A tryptophan, with its broad ring and single hydrogen-bond donor, is the most distinctive residue of this helical site on a lysozyme inhibitor LprI N-terminal domain-containing protein from Ralstonia insidiosa. The binder was a nanobody, numbered here sequentially rather than by an antibody scheme. Every structure and binding effect below was computed, not measured.

Target: MKEVWERNRLPTTTAQPAQQPSIDPWTAELARQADARIARQNAEAQTQQATIQRRSLNAGRCAELANDRNIITEWLRTAGSDADRARFRVLMQVNQSDLVRYGC

Starting nanobody: QVQLQESGGGLVQAGGSLRLSCAASGITFSKSLAAWYRQTPGKQRERIAIIFPRIPPTYVDSVKGRFTISRDDAKNTMYLQMNSLIPEDTAVYYCNLQGLIGGGLEEFWGRGTQVTVSS

Modelled complex:
């Protein structure tokens, strides 16, 4: 069966054929899998771009929230009573909620 | 350079009211832990009211319902409204503030203002 290896040839030389049906089911399945992988990658890239744009729009607010978190962390570390420590934990929860709200 | 300046102390009759002010420069109240302390001769300073960013203030029992701490972020000034004053409230009142300066937590005190409540 000398023509088996000759039938594994891919589309011809210089032209990239646009979405034409392949001759065999194996090649069609590989194309579908490649398309699905590219679609997933594009969707993930769009999600990342939206996140970056939101952070850019809120950059000043996010910097303030990061500074506030540093302050609350120091108050938690140096708290002189359990009552004050509990209040600082509430402040940390508020700060965390704001970070989520502004996409930081 | 951080500075705290108290004002509004003085002599008042029992049952009267006073409002203390503490103006800050070089640091902001809205991002700081701020408090009023008082001291009588021969005793240690007592924290009587503390205001936190974004959560309700707290008070020692002896002043609850009579004293109210607040701040005005636009004026960078903290207040203590003292109502129904009694002779036991006679003390030097101090402004206290804790915040970050240059990445480290720092604590600052005012010079104090005298409050005298006559019977």
């Amino acid at each position: 069966m000398k023509e088996v290896w000759e039938r594994n040839r891919l589309p011809t030389t210089t032209a990239q054929p646009a979405q034409q049906p392949s001759i065999d089911p194996w090649t069609a399945e590989l194309a579908r899998q490649a398309d699905a992988r590219i679609a997933r990658q594009n969707a993930e890239a769009q999600t990342q771009q939206a996140t970056i744009q939101r952070r850019s729009l809120n950059a000043g607010r996010c910097a303030e929230l990061a500074n506030d978190r540093n302050i609350i962390t120091e108050w938690l570390r140096t708290a002189g009573s359990d009552a004050d420590r509990a209040r600082f934990r509430v402040l940390m929860q508020v700060n965390q909620s704001d970070l989520v709200r502004y996409g930081c | 350079q951080v500075q705290l300046q108290e004002s509004g102390g003085g002599l008042v009759q029992a049952g009267g009211s006073l409002r203390l002010s503490c103006a800050a420069s070089g640091i902001t109240f809205s991002k700081s832990l701020a408090a009023w302390y008082r001291q009588t001769p021969g005793k240690q300073r007592e924290r009587i009211a503390i205001i936190f960013p974004r959560i309700p203030p707290t008070y020692v029992d002896s002043v609850k319902g009579r004293f109210t701490i607040s701040r005005d972020d636009a004026k960078n000034t903290m207040y203590l409204q003292m109502n129904s004053l009694i002779p036991e409230d006679t003390a030097v009142y101090y402004c206290n503030l804790q915040g970050l300066i240059g990445g480290g937590l720092e604590e600052f005190w005012g010079r104090g203002t005298q409050v005298t409540v006559s019977s």

Mutations are always the binder's, and the residues they touch are the target's. Each round modified the reference, the best design so far.

## Round 1: position 58

Consider Thr58→Glu in CDR2, where threonine lay against Arg87. Relative to the starting design, predicted affinity rose. Glutamate kept that contact and added a salt bridge to Arg87, which probably outweighed the like charge of nearby Asp84. Binder Lys31 also settled against Glu64. This became the reference.

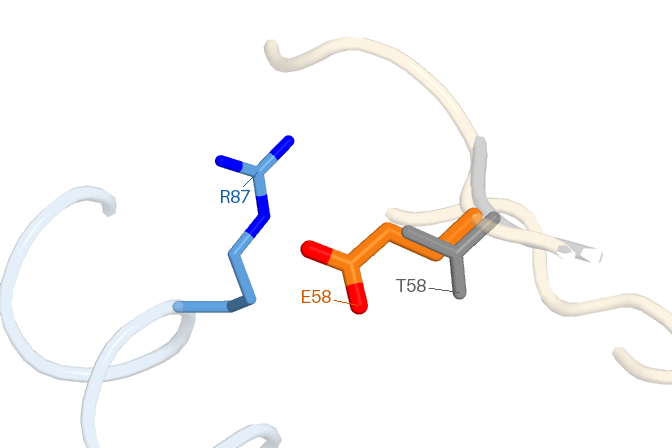
Thr58→Glu beside Arg87, with the old side chain gray, the new one orange and target residues blue. In every panel, a dashed line is a polar contact in that particular model; the text follows the consensus of the predictions, so the two can differ.

## Round 2: positions 31, 55 and 98

In Lys31→Arg + Ile55→Val + Gln98→Arg, the original lysine in CDR1 formed salt bridges with Glu64 and Asp68, the isoleucine rested on Arg87 and Leu91, and the CDR3 glutamine grazed Trp75. The set was predicted to be highly detrimental to binding. No reliable complex emerged, although position 31 stayed positive, and no single mutation could be blamed.

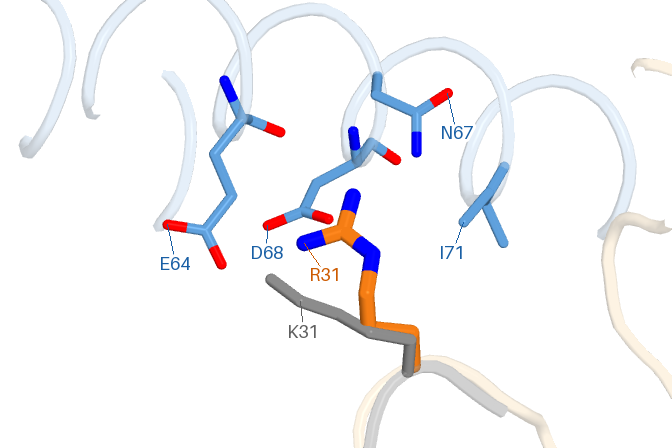
Lys31→Arg, laid onto the reference pose, near Glu64 and Asp68.

## Round 3: positions 52, 56 and 100

Phe52→Trp + Pro56→Ala + Leu100→Tyr replaced a ring against Arg87 and Phe88, a proline brushing Arg87, and a leucine on Ile71. The computed outcome was a loss. The binder's placement became uncertain; two bulkier side chains may have crowded the interface.

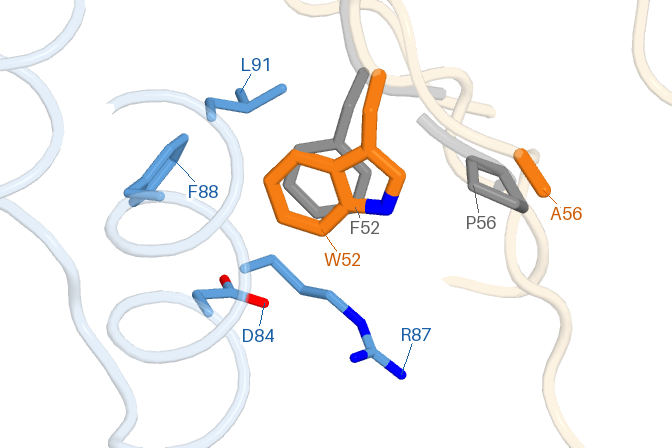
Phe52→Trp + Pro56→Ala near Asp84, Arg87, Phe88 and Leu91.

## Round 4: position 33

Take Leu33→Ile, at a CDR1 residue nestled against Trp75 and Phe88. Predicted affinity fell sharply, and no dependable pose remained. The two side chains are equal in size, so branching closer to the backbone may have spoiled the fit in this design.

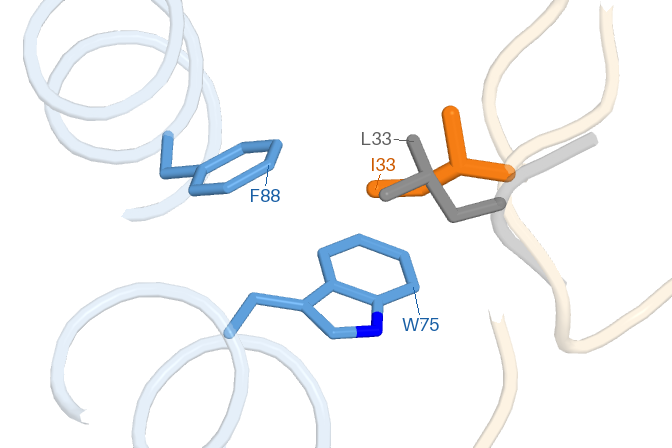
Leu33→Ile beside Trp75 and Phe88.

## Round 5: positions 31, 53 and 55

Lys31→Asn + Pro53→Phe + Ile55→Arg altered the partner of Glu64 and Asp68, a proline lying on Trp75, and the contact with Arg87 and Leu91. The model judged this very harmful to binding and could not place the binder reliably. Removing the lysine's charge or putting a positive charge beside Arg87 could each have contributed.

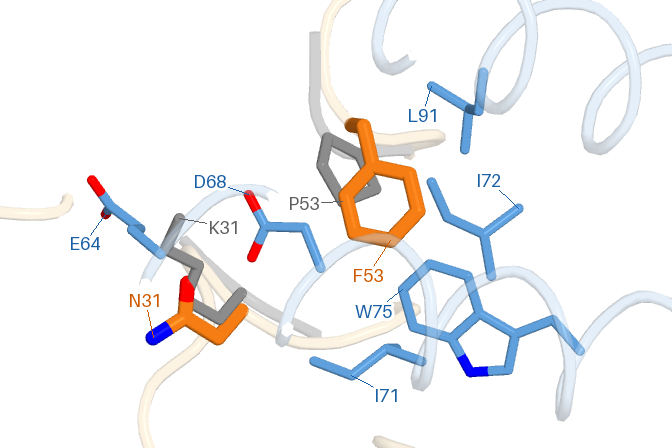
Lys31→Asn + Pro53→Phe, laid onto the reference pose, near Glu64, Asp68 and Trp75.

## Round 6: positions 31, 53 and 105

Before Lys31→Thr + Pro53→Trp + Leu105→Lys, the lysine paired with Glu64 and Asp68, the proline met Trp75, and the CDR3 leucine covered Glu74, Trp75 and Thr78. The predicted result was a loss, with no trustworthy pose. Threonine cannot form salt bridges, and tryptophan needs far more room than proline, but the effects could not be separated.

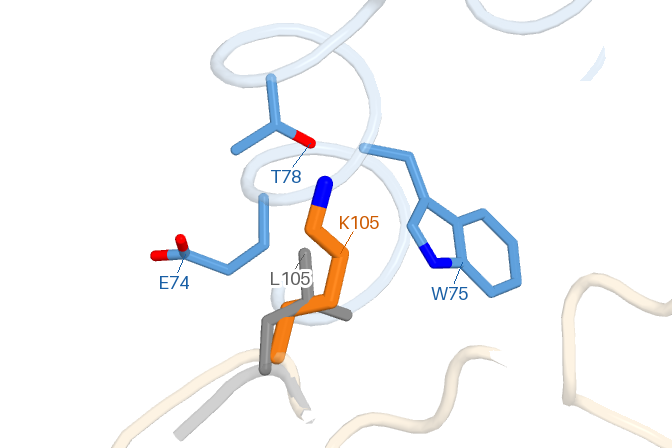
Leu105→Lys, laid onto the reference pose, near Glu74, Trp75 and Thr78.

## Round 7: positions 53 and 56

Pro53→Val + Pro56→Tyr replaced the proline on Trp75 and the one skimming Arg87. Computed affinity dropped steeply, and the complex was poorly defined. Proline restricts the backbone, so losing both may have loosened CDR2.

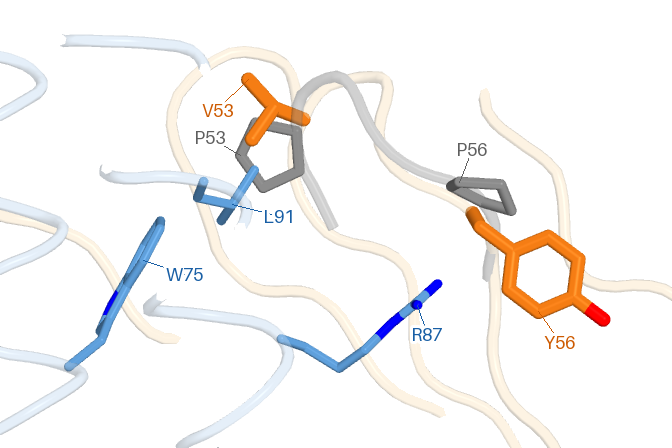
Pro53→Val + Pro56→Tyr, laid onto the reference pose, near Trp75, Arg87 and Leu91.

## Round 8: positions 98 and 100

Gln98→Asn + Leu100→Gln changed the glutamine that scarcely reached Trp75 and the leucine on Ile71. The pair was predicted to be highly beneficial. Asn98 hydrogen-bonded to Trp75, while Gln100 kept the Ile71 contact and hydrogen-bonded to Asn67. Binder Leu105 also reached Ile71. The amides probably supplied well-placed polar partners without sacrificing packing, though their individual shares were unknown. Both entered the reference.

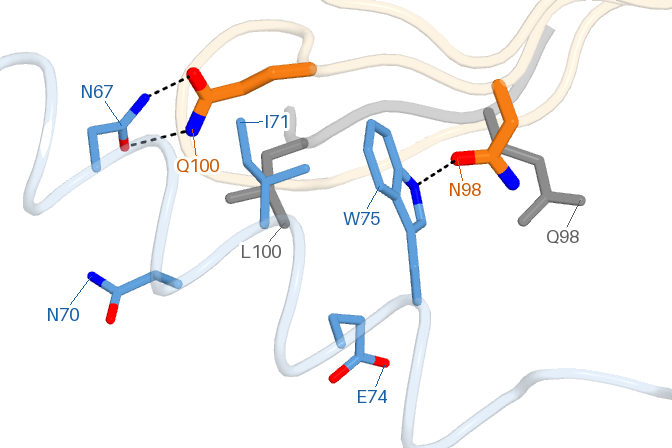
Gln98→Asn + Leu100→Gln near Asn67, Ile71 and Trp75.

## Round 9: position 105

Leu105→Val shortened a side chain touching Ile71, Glu74 and Trp75. The computed outcome was a wash. Valine retained the first two contacts and lost Trp75. In CDR2, Pro53 and Arg54 left Leu91, and Pro56 lost a backbone hydrogen bond to Arg87. Those contacts seemed dispensable, and the reference stood.

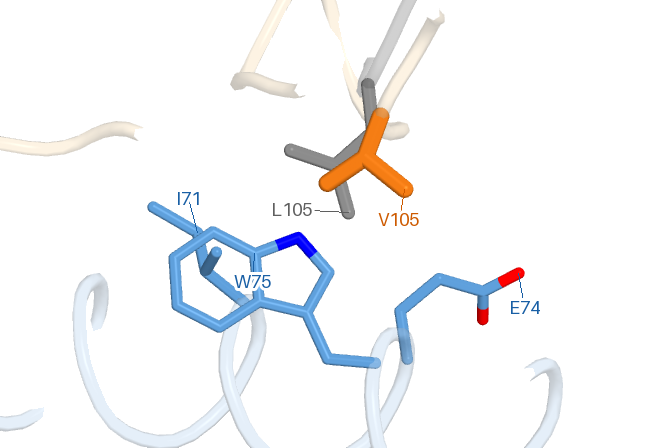
Leu105→Val beside Ile71, Glu74 and Trp75.

## Round 10: positions 33, 52 and 55

Consider Leu33→Tyr + Phe52→Leu + Ile55→Met, whose original residues together covered Trp75, Arg87, Phe88 and Leu91. Predicted affinity was greatly lowered, and no convincing pose was found. The replacements were largely hydrophobic too, suggesting that this patch also selects for shape.

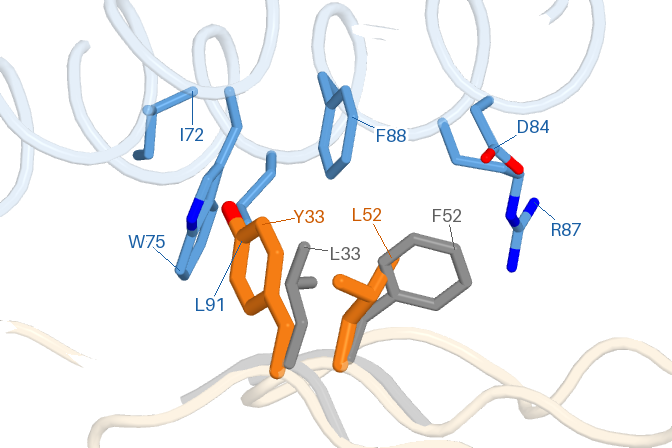
Leu33→Tyr + Phe52→Leu, laid onto the reference pose, near Trp75, Arg87 and Phe88.

## Round 11: position 33

Leu33→Val trimmed the residue against Trp75 and Phe88. It was predicted to be very damaging, leaving the pose unresolved. Like isoleucine, valine branches near the backbone, which may have fitted poorly in this particular reference.

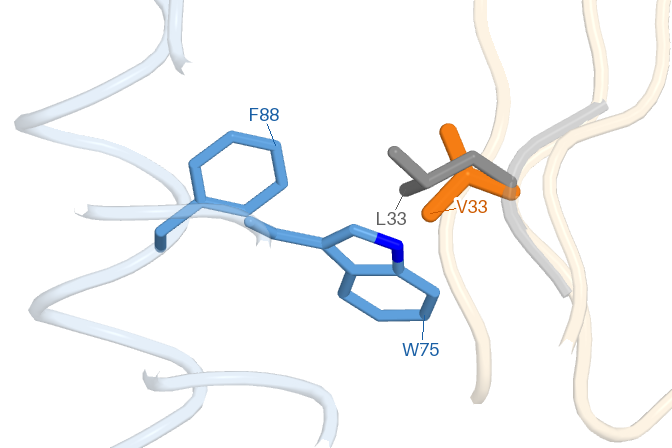
Leu33→Val, laid onto the reference pose, beside Trp75 and Phe88.

## Round 12: positions 52 and 98

Phe52→Gly + Asn98→His removed the ring against Arg87 and Phe88 and replaced the hydrogen-bond partner of Trp75. The modelled outcome was a heavy loss, without a credible complex. Glycine would presumably leave a gap, and histidine might not reproduce the asparagine's geometry.

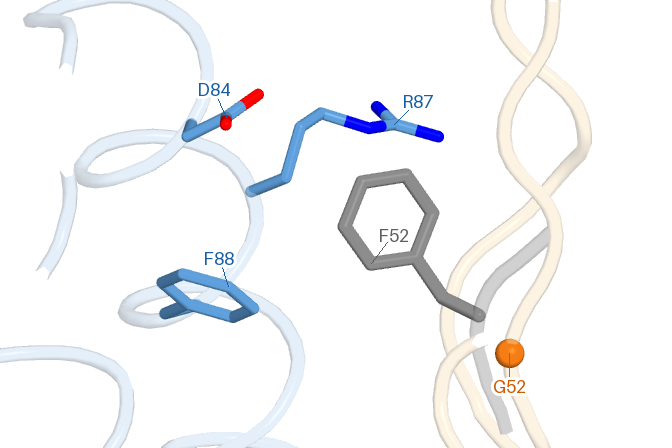
Phe52→Gly, laid onto the reference pose, near Asp84, Arg87 and Phe88.

## Round 13: positions 55, 101 and 105

In Ile55→Leu + Ile101→Ala + Leu105→Val, the first residue had rested on Arg87 and Leu91, the second lacked a steady contact, and the third met Ile71, Glu74 and Trp75. Predicted affinity increased. Leu55 kept both partners, Ala101 made no lasting contact, and Val105 again gave up Trp75. Binder Pro53 and Arg54 left Leu91, and Arg54 also left Val94.

These contacts did not explain the gain. Since Val105 alone had been neutral, the benefit probably involved one or both of the other mutations. All three were carried forward.

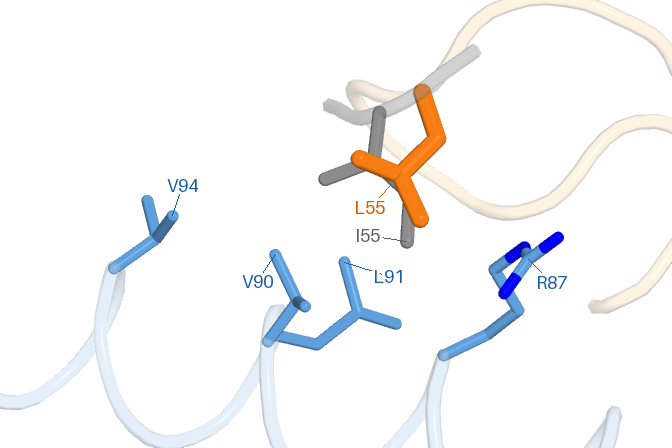
Ile55→Leu near Arg87, Val90, Leu91 and Val94.

## Round 14: positions 31, 58 and 98

Lys31→Tyr + Glu58→Asp + Asn98→Met changed the residues bridging to Glu64 and Asp68, bridging to Arg87, and hydrogen-bonding to Trp75. The combination was predicted to be severely detrimental, and gave no reliable pose. Tyrosine lacks the charge, aspartate has less reach and methionine bonds weakly to polar groups, so all three links may have suffered.

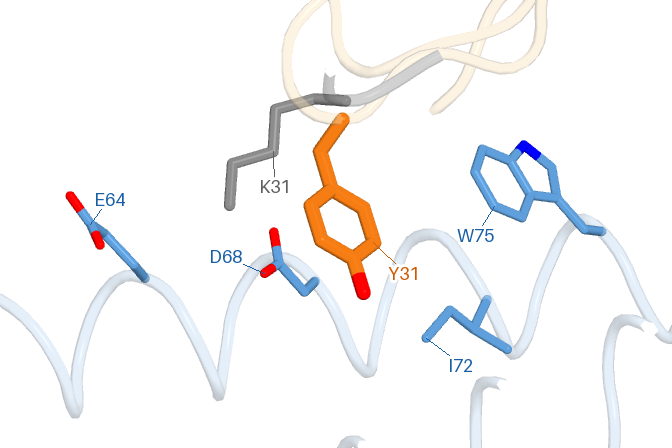
Lys31→Tyr near Glu64, Asp68, Ile72 and Trp75.

## Round 15: positions 33, 55 and 58

Leu33→Val + Leu55→Asn + Glu58→Gln replaced the leucine on Trp75 and Phe88, the leucine on Arg87 and Leu91, and the acid paired with Arg87. The computed result was a large loss, with the binder's position uncertain. A polar group beside Leu91 and a missing salt bridge were plausible costs, though valine's part was unclear.

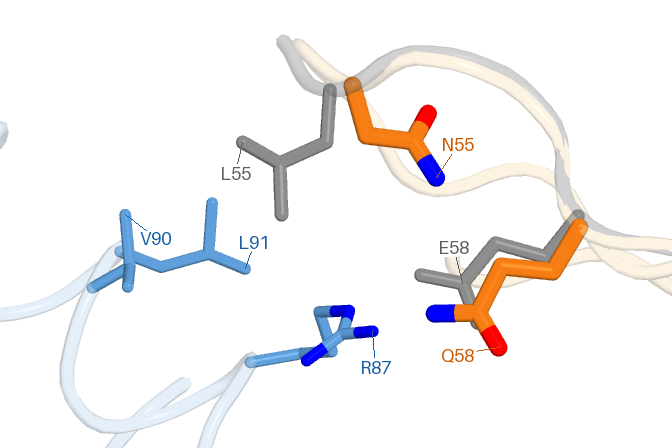
Leu55→Asn + Glu58→Gln, laid onto the reference pose, near Arg87, Val90 and Leu91.

## Round 16: positions 29, 33 and 104

Consider Phe29→Leu + Leu33→Val + Gly104→Ile. Of the original residues, only Leu33 steadily touched the target, at Trp75 and Phe88. Predicted affinity rose, and all three were adopted. Val33 kept both aromatic partners, while Leu29 and Ile104 made no steady contacts.

The contacts left this gain unexplained. Valine had fared badly in rounds 11 and 15, so its fit apparently depended on its surroundings. The new residues in CDR1 and CDR3 may have reshaped those loops to accommodate it.

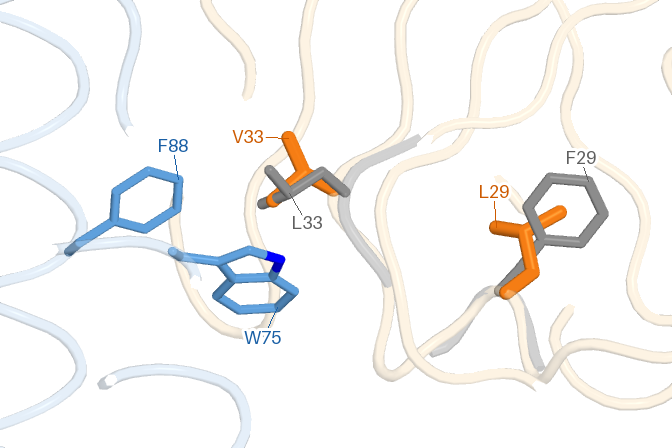
Phe29→Leu + Leu33→Val, with target residues Trp75 and Phe88.

## What the predictions favor

Round 16 gave the best design overall, with a confidently modelled interface and much better predicted binding than the start. It carried Phe29→Leu + Leu33→Val + Ile55→Leu + Thr58→Glu + Gln98→Asn + Leu100→Gln + Ile101→Ala + Gly104→Ile + Leu105→Val.

Final nanobody: QVQLQESGGGLVQAGGSLRLSCAASGITLSKSVAAWYRQTPGKQRERIAIIFPRLPPEYVDSVKGRFTISRDDAKNTMYLQMNSLIPEDTAVYYCNLNGQAGGIVEEFWGRGTQVTVSS

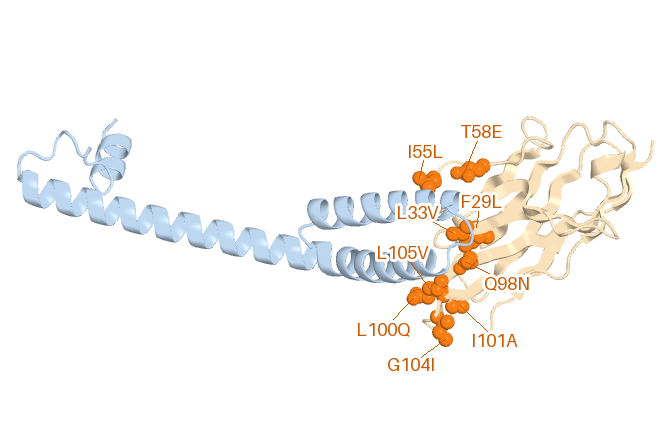
The final complex, with the target pale blue, the binder pale orange and side chains that differ from the start as orange spheres.

The predictions favor a close-fitting hydrophobic center. On the binder, this means leucine or, in the right setting, valine at 33 against target Trp75 and Phe88, Phe52 against Arg87 and Phe88, Pro53 on Trp75, and leucine or isoleucine at 55 against Leu91. Position 105 accepts leucine or valine beside Ile71 and Glu74.

Around that center, they favor matched polar groups: binder amides at 98 and 100 for target Trp75 and Asn67, glutamate at 58 for Arg87, and lysine at 31 for Glu64 and Asp68. Binder Arg47 and Arg54 paired with Asp84 and Asp98 in the first and final designs, but were never varied.

They argue against aromatic bulk at 33 or 53, replacing Phe52, polar residues at 55 and giving up the salt bridges, although those warnings come from combined mutations. Even conservative swaps at 33 call for caution, because the same side chain appeared in both a large predicted loss and the best design.